# Nanobody mutations at a helical site on a bacterial DUF305 protein

The site on this bacterial DUF305 domain-containing protein posed a problem of mixed chemistry. Its largely helical surface interspersed glutamates, lysines and an arginine with a few aliphatic side chains, so a binder had to cover the nonpolar patches while accommodating charges of both signs. Every structure and binding outcome described here was computed rather than measured.

Target sequence: MKARNTLFAVLMLSLPAISAEHSEMKMTDMSTSASSQEYMAGMKDMHDKMMAAVNESDPDKAFAKGMVAHHEGAIAMAETELKYGKVPKMRKLAQDIIKAQKGEIEQMNKWLDSQK

Starting nanobody sequence: QVQLVESGGGLVQPGGSLRLSCAASGRNFFDDDFPLLAWFRQAPGQGLEAVATIRGIFGRKDYADSVKGRFTISRDNSKNTLYLQMNSLRAEDTAVYYCAAGDLAERRYEYWGQGTLVTVSS

Structure prediction before any mutation:
């Protein structure tokens, strides 16, 4: 199949700015708090994983496992901000959080893998 | 050169299944910091409808109410490919289906495929 850059460009130009809001679940009781639902779900998952990490008896492994869980939850919160948030300063902060904590998760997981 | 190429469309009877594929080239969207990928559809005389979305580094999935429980979006990072498994197809699922990729930070789908036609008819 040949590349059809002009067709892709025409298709993209003919489509209005399409946002992710069409992919949202419709929840009647929580229509004004869709972001709250996402924040709460992410916080529960993070909490469960962090509590599991404290069972690690090695304090360095407990730190790394717990902080990976924390960072995954923080990234999930920042991604929810990018979906629903409107304030440029907060959206920029969310982007910075994602970039920084993605790198930190990589570092901690690499170290954890080296301890097996 | 970034390209998205859909395949897997066709004619299928009501209740049937199809799997759509979207092969990406020129960029691995699954390595982005703010990935946003989706399947859209457009039935004759209708606007674009977002059918299913994968967003963020950990791939949170969202579905339109009309397809929830019947369609599954997924990805294969090693093949740089997005999938839509469509089960229990209905006549109202007849549409041209588009793969789209973009950026959650910009809330924009910058790249689009040319579409693949799905016809659900007896």

Numbering ran sequentially along each chain, without an antibody scheme. Each step mutated the incumbent, the best design up to that point, and was compared with it.

## Step 1: aspartate 62 to tyrosine

For aspartate 62 to tyrosine, in CDR2, the predicted call was no appreciable difference. Asp62 had formed a salt bridge with target Lys83, whereas the tyrosine lay against target Glu38. The pose shifted, binder Arg60 lost its hold on Glu38, and binder Ile57 reached target Ile75. New packing may have offset the lost charge pairs. The starting design remained the incumbent.

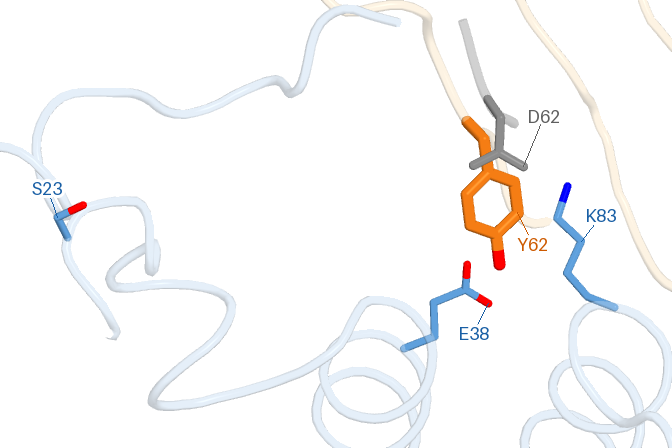
Aspartate 62 to tyrosine, with the old side chain in gray, the new one in orange, and target Ser23, Glu38 and Lys83 in blue. Each close-up shows one of several predicted models, with close polar atoms joined by dashes; only those that persist from model to model count as bonds in the text.

## Step 2: aspartate 33 to glutamate and arginine 55 to isoleucine

According to the prediction, aspartate 33 to glutamate (CDR1) with arginine 55 to isoleucine (CDR2) made the binder no better or worse at holding the target. Glu33 still met target Lys99 but lacked the salt bridge to Lys102. Ile55 gave up the bridge to target Glu38 and only grazed Lys83. In the shifted pose, binder Ile57 reached target Ile75 and binder Arg60 hydrogen-bonded to target Thr80. These gains, and removal of a positive charge near Lys83, may have compensated. Neither mutation was kept.

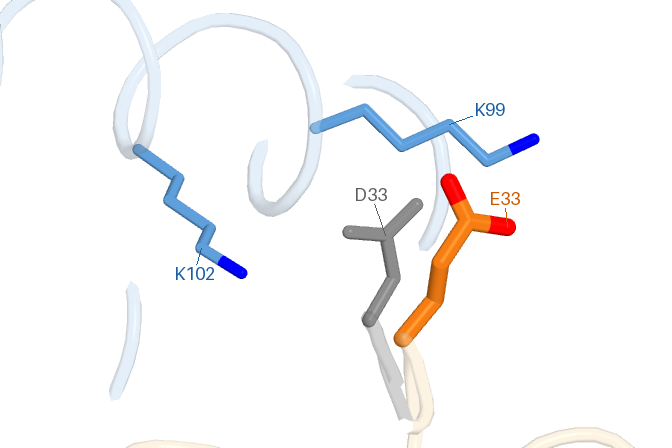
Aspartate 33 to glutamate, with target Lys99 and Lys102.

## Step 3: tyrosine 111 to tryptophan

With tyrosine 111 to tryptophan, predicted binding held steady. The pose moved, but neither ring at this CDR3 position made a lasting contact with the target, which probably explained the tolerance. The incumbent stood.

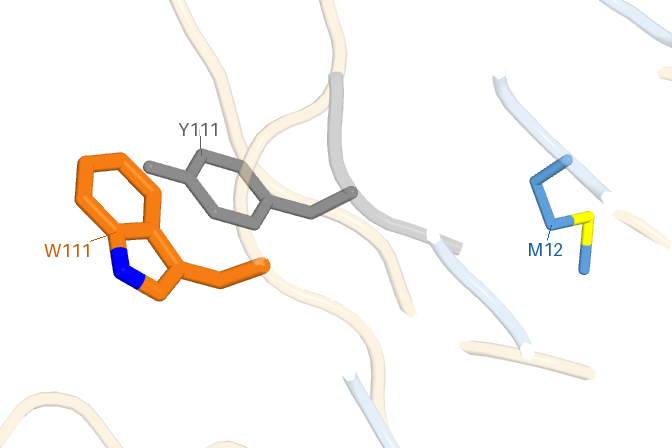
Tyrosine 111 to tryptophan, with target Met12.

## Step 4: isoleucine 57 to valine

In the isoleucine 57 to valine variant, predicted recognition of the target was better. This CDR2 residue kept its backbone hydrogen bond to target Glu79 and its contact with Lys102, and as the pose adjusted it also met target Ile75. Valine, similarly branched but one carbon smaller, may have let the loop settle more comfortably against the helix. The variant became the incumbent.

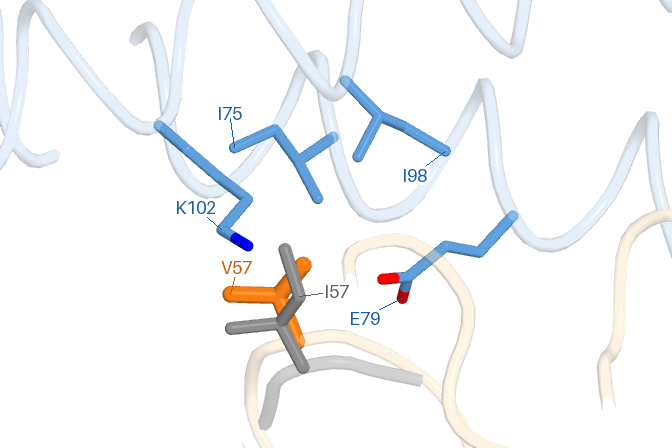
Isoleucine 57 to valine, with target Ile75, Glu79, Ile98 and Lys102.

## Step 5: phenylalanine 34 to tyrosine and aspartate 62 to threonine

For phenylalanine 34 to tyrosine with aspartate 62 to threonine, the computed call was worse. Phe34, in CDR1, had rested against target Leu82, Gln95, Ile98 and Lys99. Tyrosine lost the Lys99 contact and hydrogen-bonded to the Gln95 backbone. Thr62 made no stable contact, losing the salt bridge to target Lys83 along with the like-charge approach to Glu38. Either the hydroxyl near a nonpolar patch or the missing bridge could have been responsible. Both mutations were dropped.

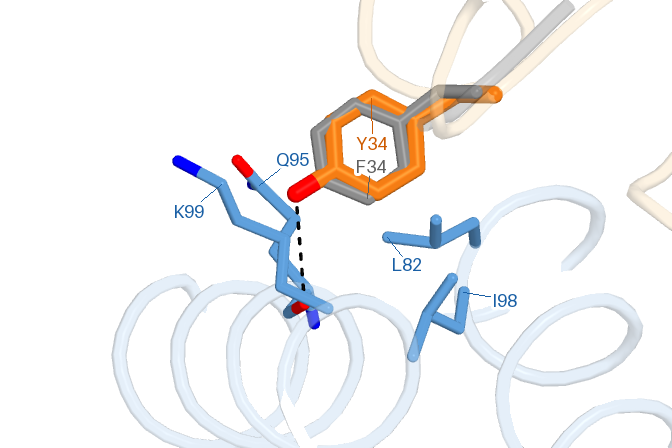
Phenylalanine 34 to tyrosine, with target Leu82, Gln95, Ile98 and Lys99.

## Step 6: arginine 55 to histidine and glycine 56 to lysine

According to the prediction, arginine 55 to histidine with glycine 56 to lysine made the binder far worse at holding the target. In the incumbent's CDR2, Arg55 had paired with target Glu38 and Gly56 had brushed target Glu79. The variant could not be placed reliably, so its contacts were unknown. A long lysine may have crowded the loop or restricted its backbone. The pair was discarded.

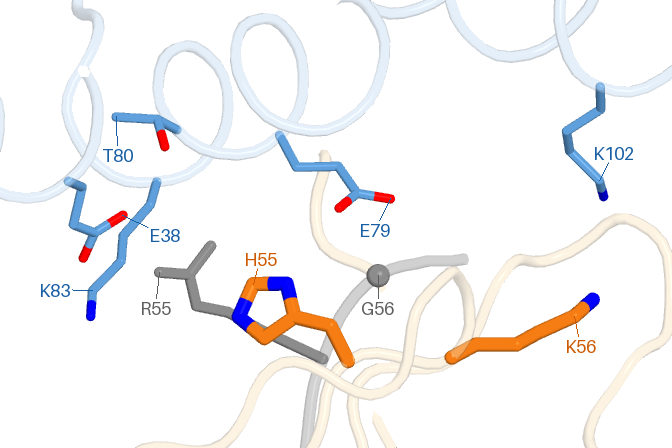
Arginine 55 to histidine and glycine 56 to lysine, laid onto the earlier design's pose, with target Glu38, Glu79 and Lys83.

## Step 7: arginine 60 to serine

With arginine 60 to serine, modelled binding was essentially unchanged. Arg60, in CDR2, had lain against target Glu38 and formed a salt bridge with it, while serine made no persistent contact. Binder Asp62 also ceased to sit near the like charge of Glu38. The bridge apparently contributed little overall, as is common for ion pairs exposed to water. Arginine was retained.

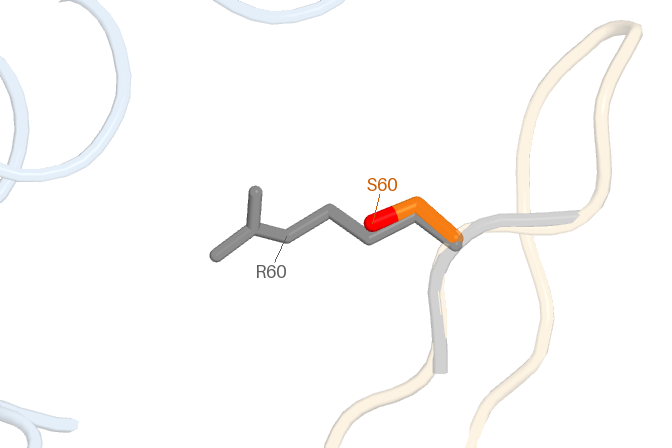
Arginine 60 to serine, with the old binder laid onto the new pose.

## Step 8: arginine 60 to glutamine and leucine 104 to aspartate

In the variant combining arginine 60 to glutamine with leucine 104 to aspartate, predicted recognition was far poorer. No dependable pose emerged. Arg60 had paired with target Glu38, and Leu104, in CDR3, had nestled among target Glu79, Leu82 and Lys83. Replacing that nonpolar contact with a carboxylate beside Glu79 was a plausible cause, although the mutations were not tested separately. Neither was kept.

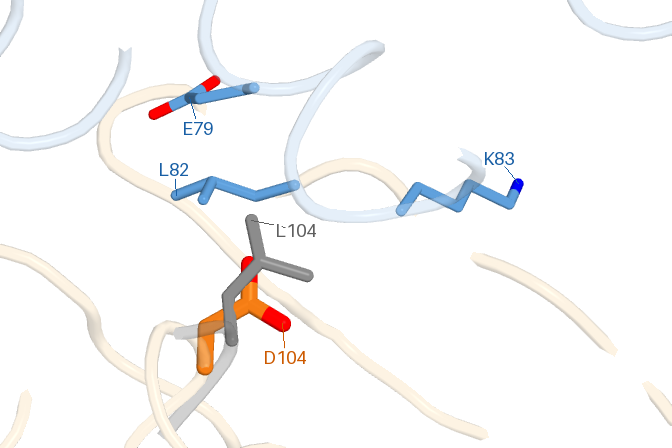
Leucine 104 to aspartate, with target Glu79, Leu82 and Lys83.

## Step 9: arginine 60 to histidine

For arginine 60 to histidine, the predicted call was no real difference. Histidine did not maintain the arginine's contacts with target Glu38, and binder Leu104 lost touch with target Lys83. As with serine, the salt bridge appeared dispensable. The incumbent was unchanged.

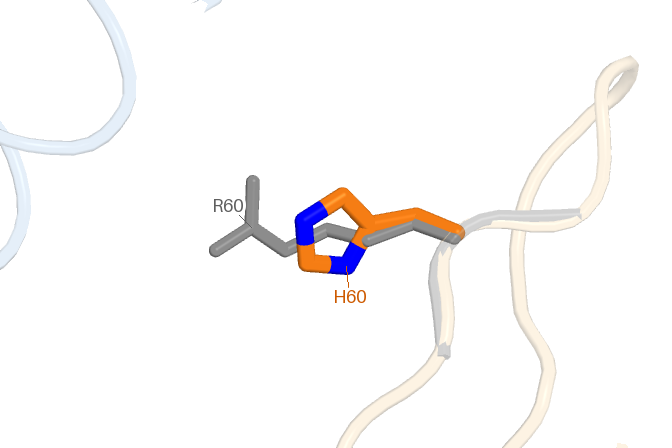
Arginine 60 to histidine, with the old binder superimposed on the new pose.

## Step 10: aspartate 33 to arginine and glycine 56 to isoleucine

According to the prediction, aspartate 33 to arginine with glycine 56 to isoleucine left the binder far less able to hold the target. Its placement was too uncertain to assign contacts. Asp33 had touched target Lys99 and paired with Lys102, so arginine might have been repelled there. Isoleucine might equally have crowded the spot where Gly56 skimmed target Glu79. Both mutations were rejected.

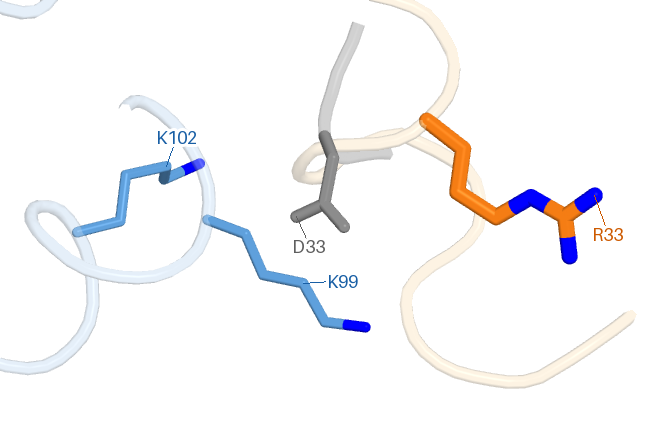
Aspartate 33 to arginine, with target Lys99 and Lys102.

## Step 11: phenylalanine 34 to asparagine and phenylalanine 58 to isoleucine

With phenylalanine 34 to asparagine and phenylalanine 58 to isoleucine, predicted binding improved. Asn34 made only glancing contact with the patch around target Leu82 and Ile98 that the ring had covered. In CDR2, Phe58 had met target Glu72 and Ile75; Ile58 additionally reached Ala76 and Glu79 and hydrogen-bonded to Glu79 through its backbone. Binder Ala105 gained contact with target Leu82, while binder Val57 left target Ile75. A closer CDR2 fit may have outweighed the CDR1 loss, though this step alone could not apportion credit. Both mutations were carried forward.

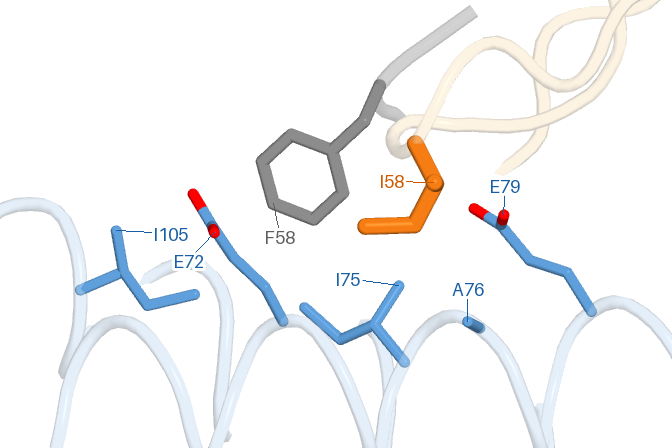
Phenylalanine 58 to isoleucine, with target Glu72, Ile75, Ala76 and Glu79.

## Step 12: asparagine 34 to isoleucine and isoleucine 58 to leucine

In the variant with asparagine 34 to isoleucine and isoleucine 58 to leucine, computed recognition was far poorer. Ile34 packed more fully than asparagine against target Leu82, Gln95 and Ile98, but Leu58 lost both packing and hydrogen bonding with target Glu79. Binder Asp32 also lost a backbone hydrogen bond to target Lys102, and binder Asp33 and Ala105 parted from target Lys99 and Leu82, respectively. Altered side-chain branching may have unsettled either loop. The incumbent stood.

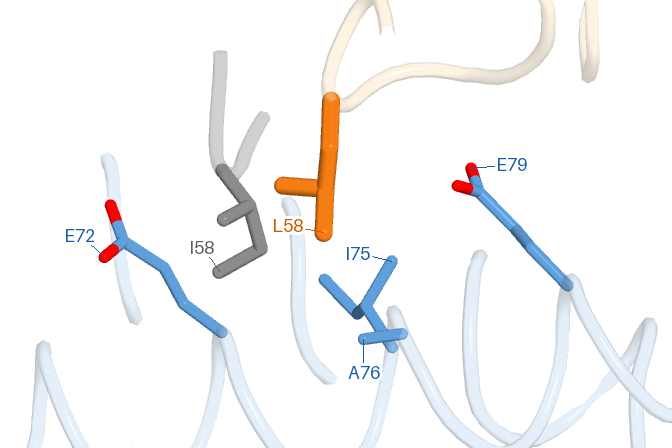
Isoleucine 58 to leucine, with target Glu72, Ile75, Ala76 and Glu79.

## Step 13: arginine 55 to phenylalanine

For arginine 55 to phenylalanine, the predicted call was worse. The ring preserved packing against target Lys83 without the like charge, but could not form the salt bridge to target Glu38. As the pose shifted, binder Arg60 gained hydrogen bonds to target Thr80 and the Ala76 backbone, while binder Ile58 lost contact with target Ile75 and Ala76 and its hydrogen bond to Glu79. The penalty may therefore have reflected displacement of CDR2 as well as the missing bridge. Arginine was retained.

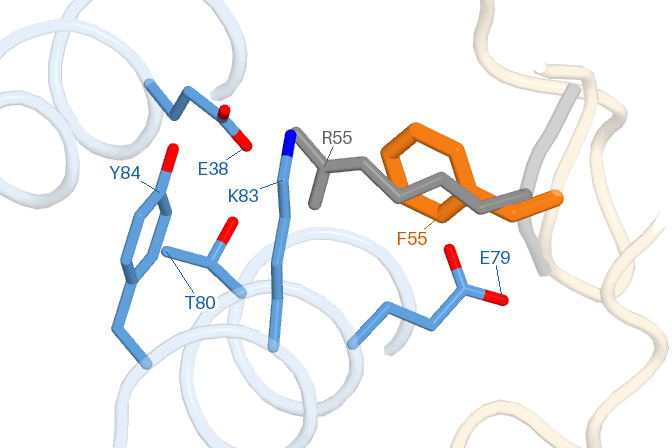
Arginine 55 to phenylalanine, with target Glu38, Glu79, Thr80, Lys83 and Tyr84.

## Step 14: arginine 55 to serine and glycine 56 to histidine

According to the prediction, arginine 55 to serine with glycine 56 to histidine made the binder much worse at holding the target. No trustworthy pose was obtained. Serine removed the charge that had paired with target Glu38, and histidine added bulk near target Glu79. The resemblance to steps 6 and 10 suggested a need for glycine at position 56, although each replacement came with another mutation. The pair was discarded.

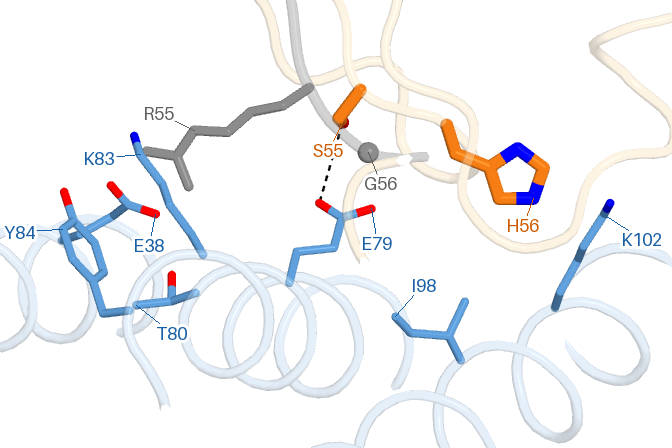
Arginine 55 to serine and glycine 56 to histidine, with target Glu38, Glu79, Lys83 and Lys102.

## Step 15: leucine 104 to isoleucine

With leucine 104 to isoleucine, predicted binding weakened sharply. Isoleucine still touched target Glu79, Leu82 and Lys83, so its own contacts did not explain the result. Elsewhere, binder Arg55 stopped packing against Lys83, and binder Ile58 lost its packing and hydrogen bond with Glu79. Branching nearer the backbone may have disturbed how CDR2 sat on the same helix. Leucine was kept.

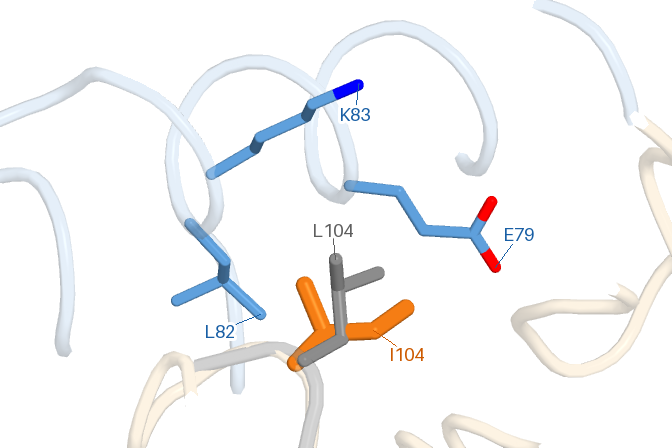
Leucine 104 to isoleucine, with the old binder laid onto the new pose beside target Glu79, Leu82 and Lys83.

## Step 16: asparagine 34 to phenylalanine

In the asparagine 34 to phenylalanine variant, predicted recognition was better. The restored ring again covered target Leu82, Gln95, Ile98 and Lys99, although binder Ala105 lost its Leu82 contact. A broad nonpolar face probably suited this patch better than a small amide. The variant became the incumbent. It differed from the step 4 design only at position 58, which identified Ile58 as the beneficial mutation in step 11.

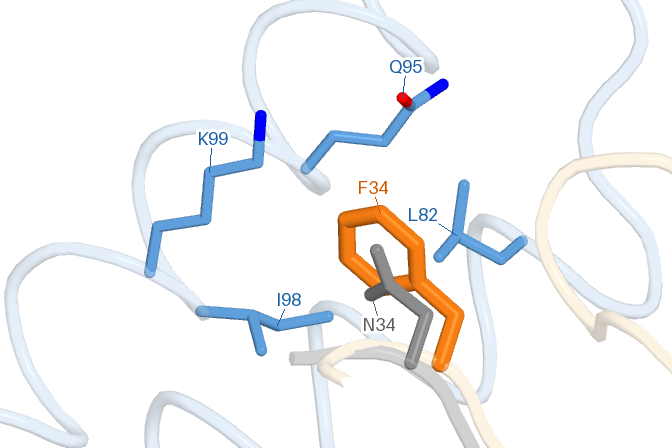
Asparagine 34 to phenylalanine, with target Leu82, Gln95, Ile98 and Lys99.

## The final design and the site's preferences

The best design overall carried isoleucine 57 to valine and phenylalanine 58 to isoleucine. It was predicted to bind far better than the start, and its interface was modelled with moderate confidence.

Final nanobody sequence: QVQLVESGGGLVQPGGSLRLSCAASGRNFFDDDFPLLAWFRQAPGQGLEAVATIRGVIGRKDYADSVKGRFTISRDNSKNTLYLQMNSLRAEDTAVYYCAAGDLAERRYEYWGQGTLVTVSS

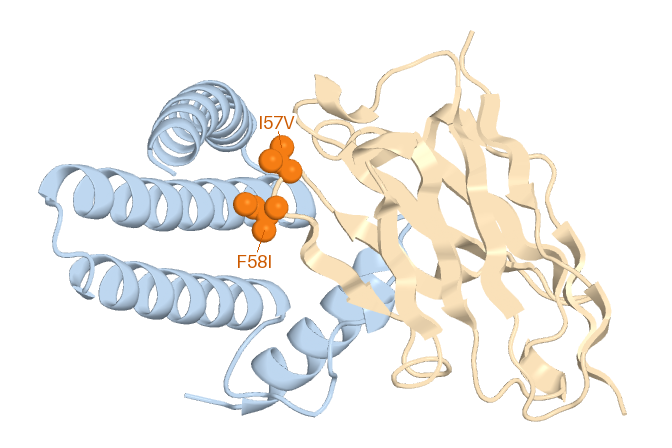
The final complex, with the target in pale blue, the binder in pale orange and side chains that differ from the start as orange spheres.

The predictions favored closely fitted nonpolar side chains on all three binder loops. In CDR2, these were the beta-branched Val57 and Ile58, whose backbones hydrogen-bonded to target Glu79. Phe34 in CDR1 covered the patch around target Leu82 and Ile98, and Leu104 in CDR3 sat among target Glu79, Leu82 and Lys83. Around them, binder Asp33 and Arg55 paired with target Lys102 and Glu38, respectively, although one variant lost both bridges without penalty. Binder Ala105 and Arg107 supplied hydrogen bonds but were never varied, while positions 60, 62 and 111 tolerated the single mutations tried.

The predictions disfavored isoleucine at binder position 104, phenylalanine at 55 and asparagine at 34. Paired mutations also cautioned, less conclusively, against replacing Gly56 or placing an acid at 104, a positive charge at 33 or leucine at 58. Shape appeared to matter alongside polarity, since even an exchange between isomers carried a large predicted cost.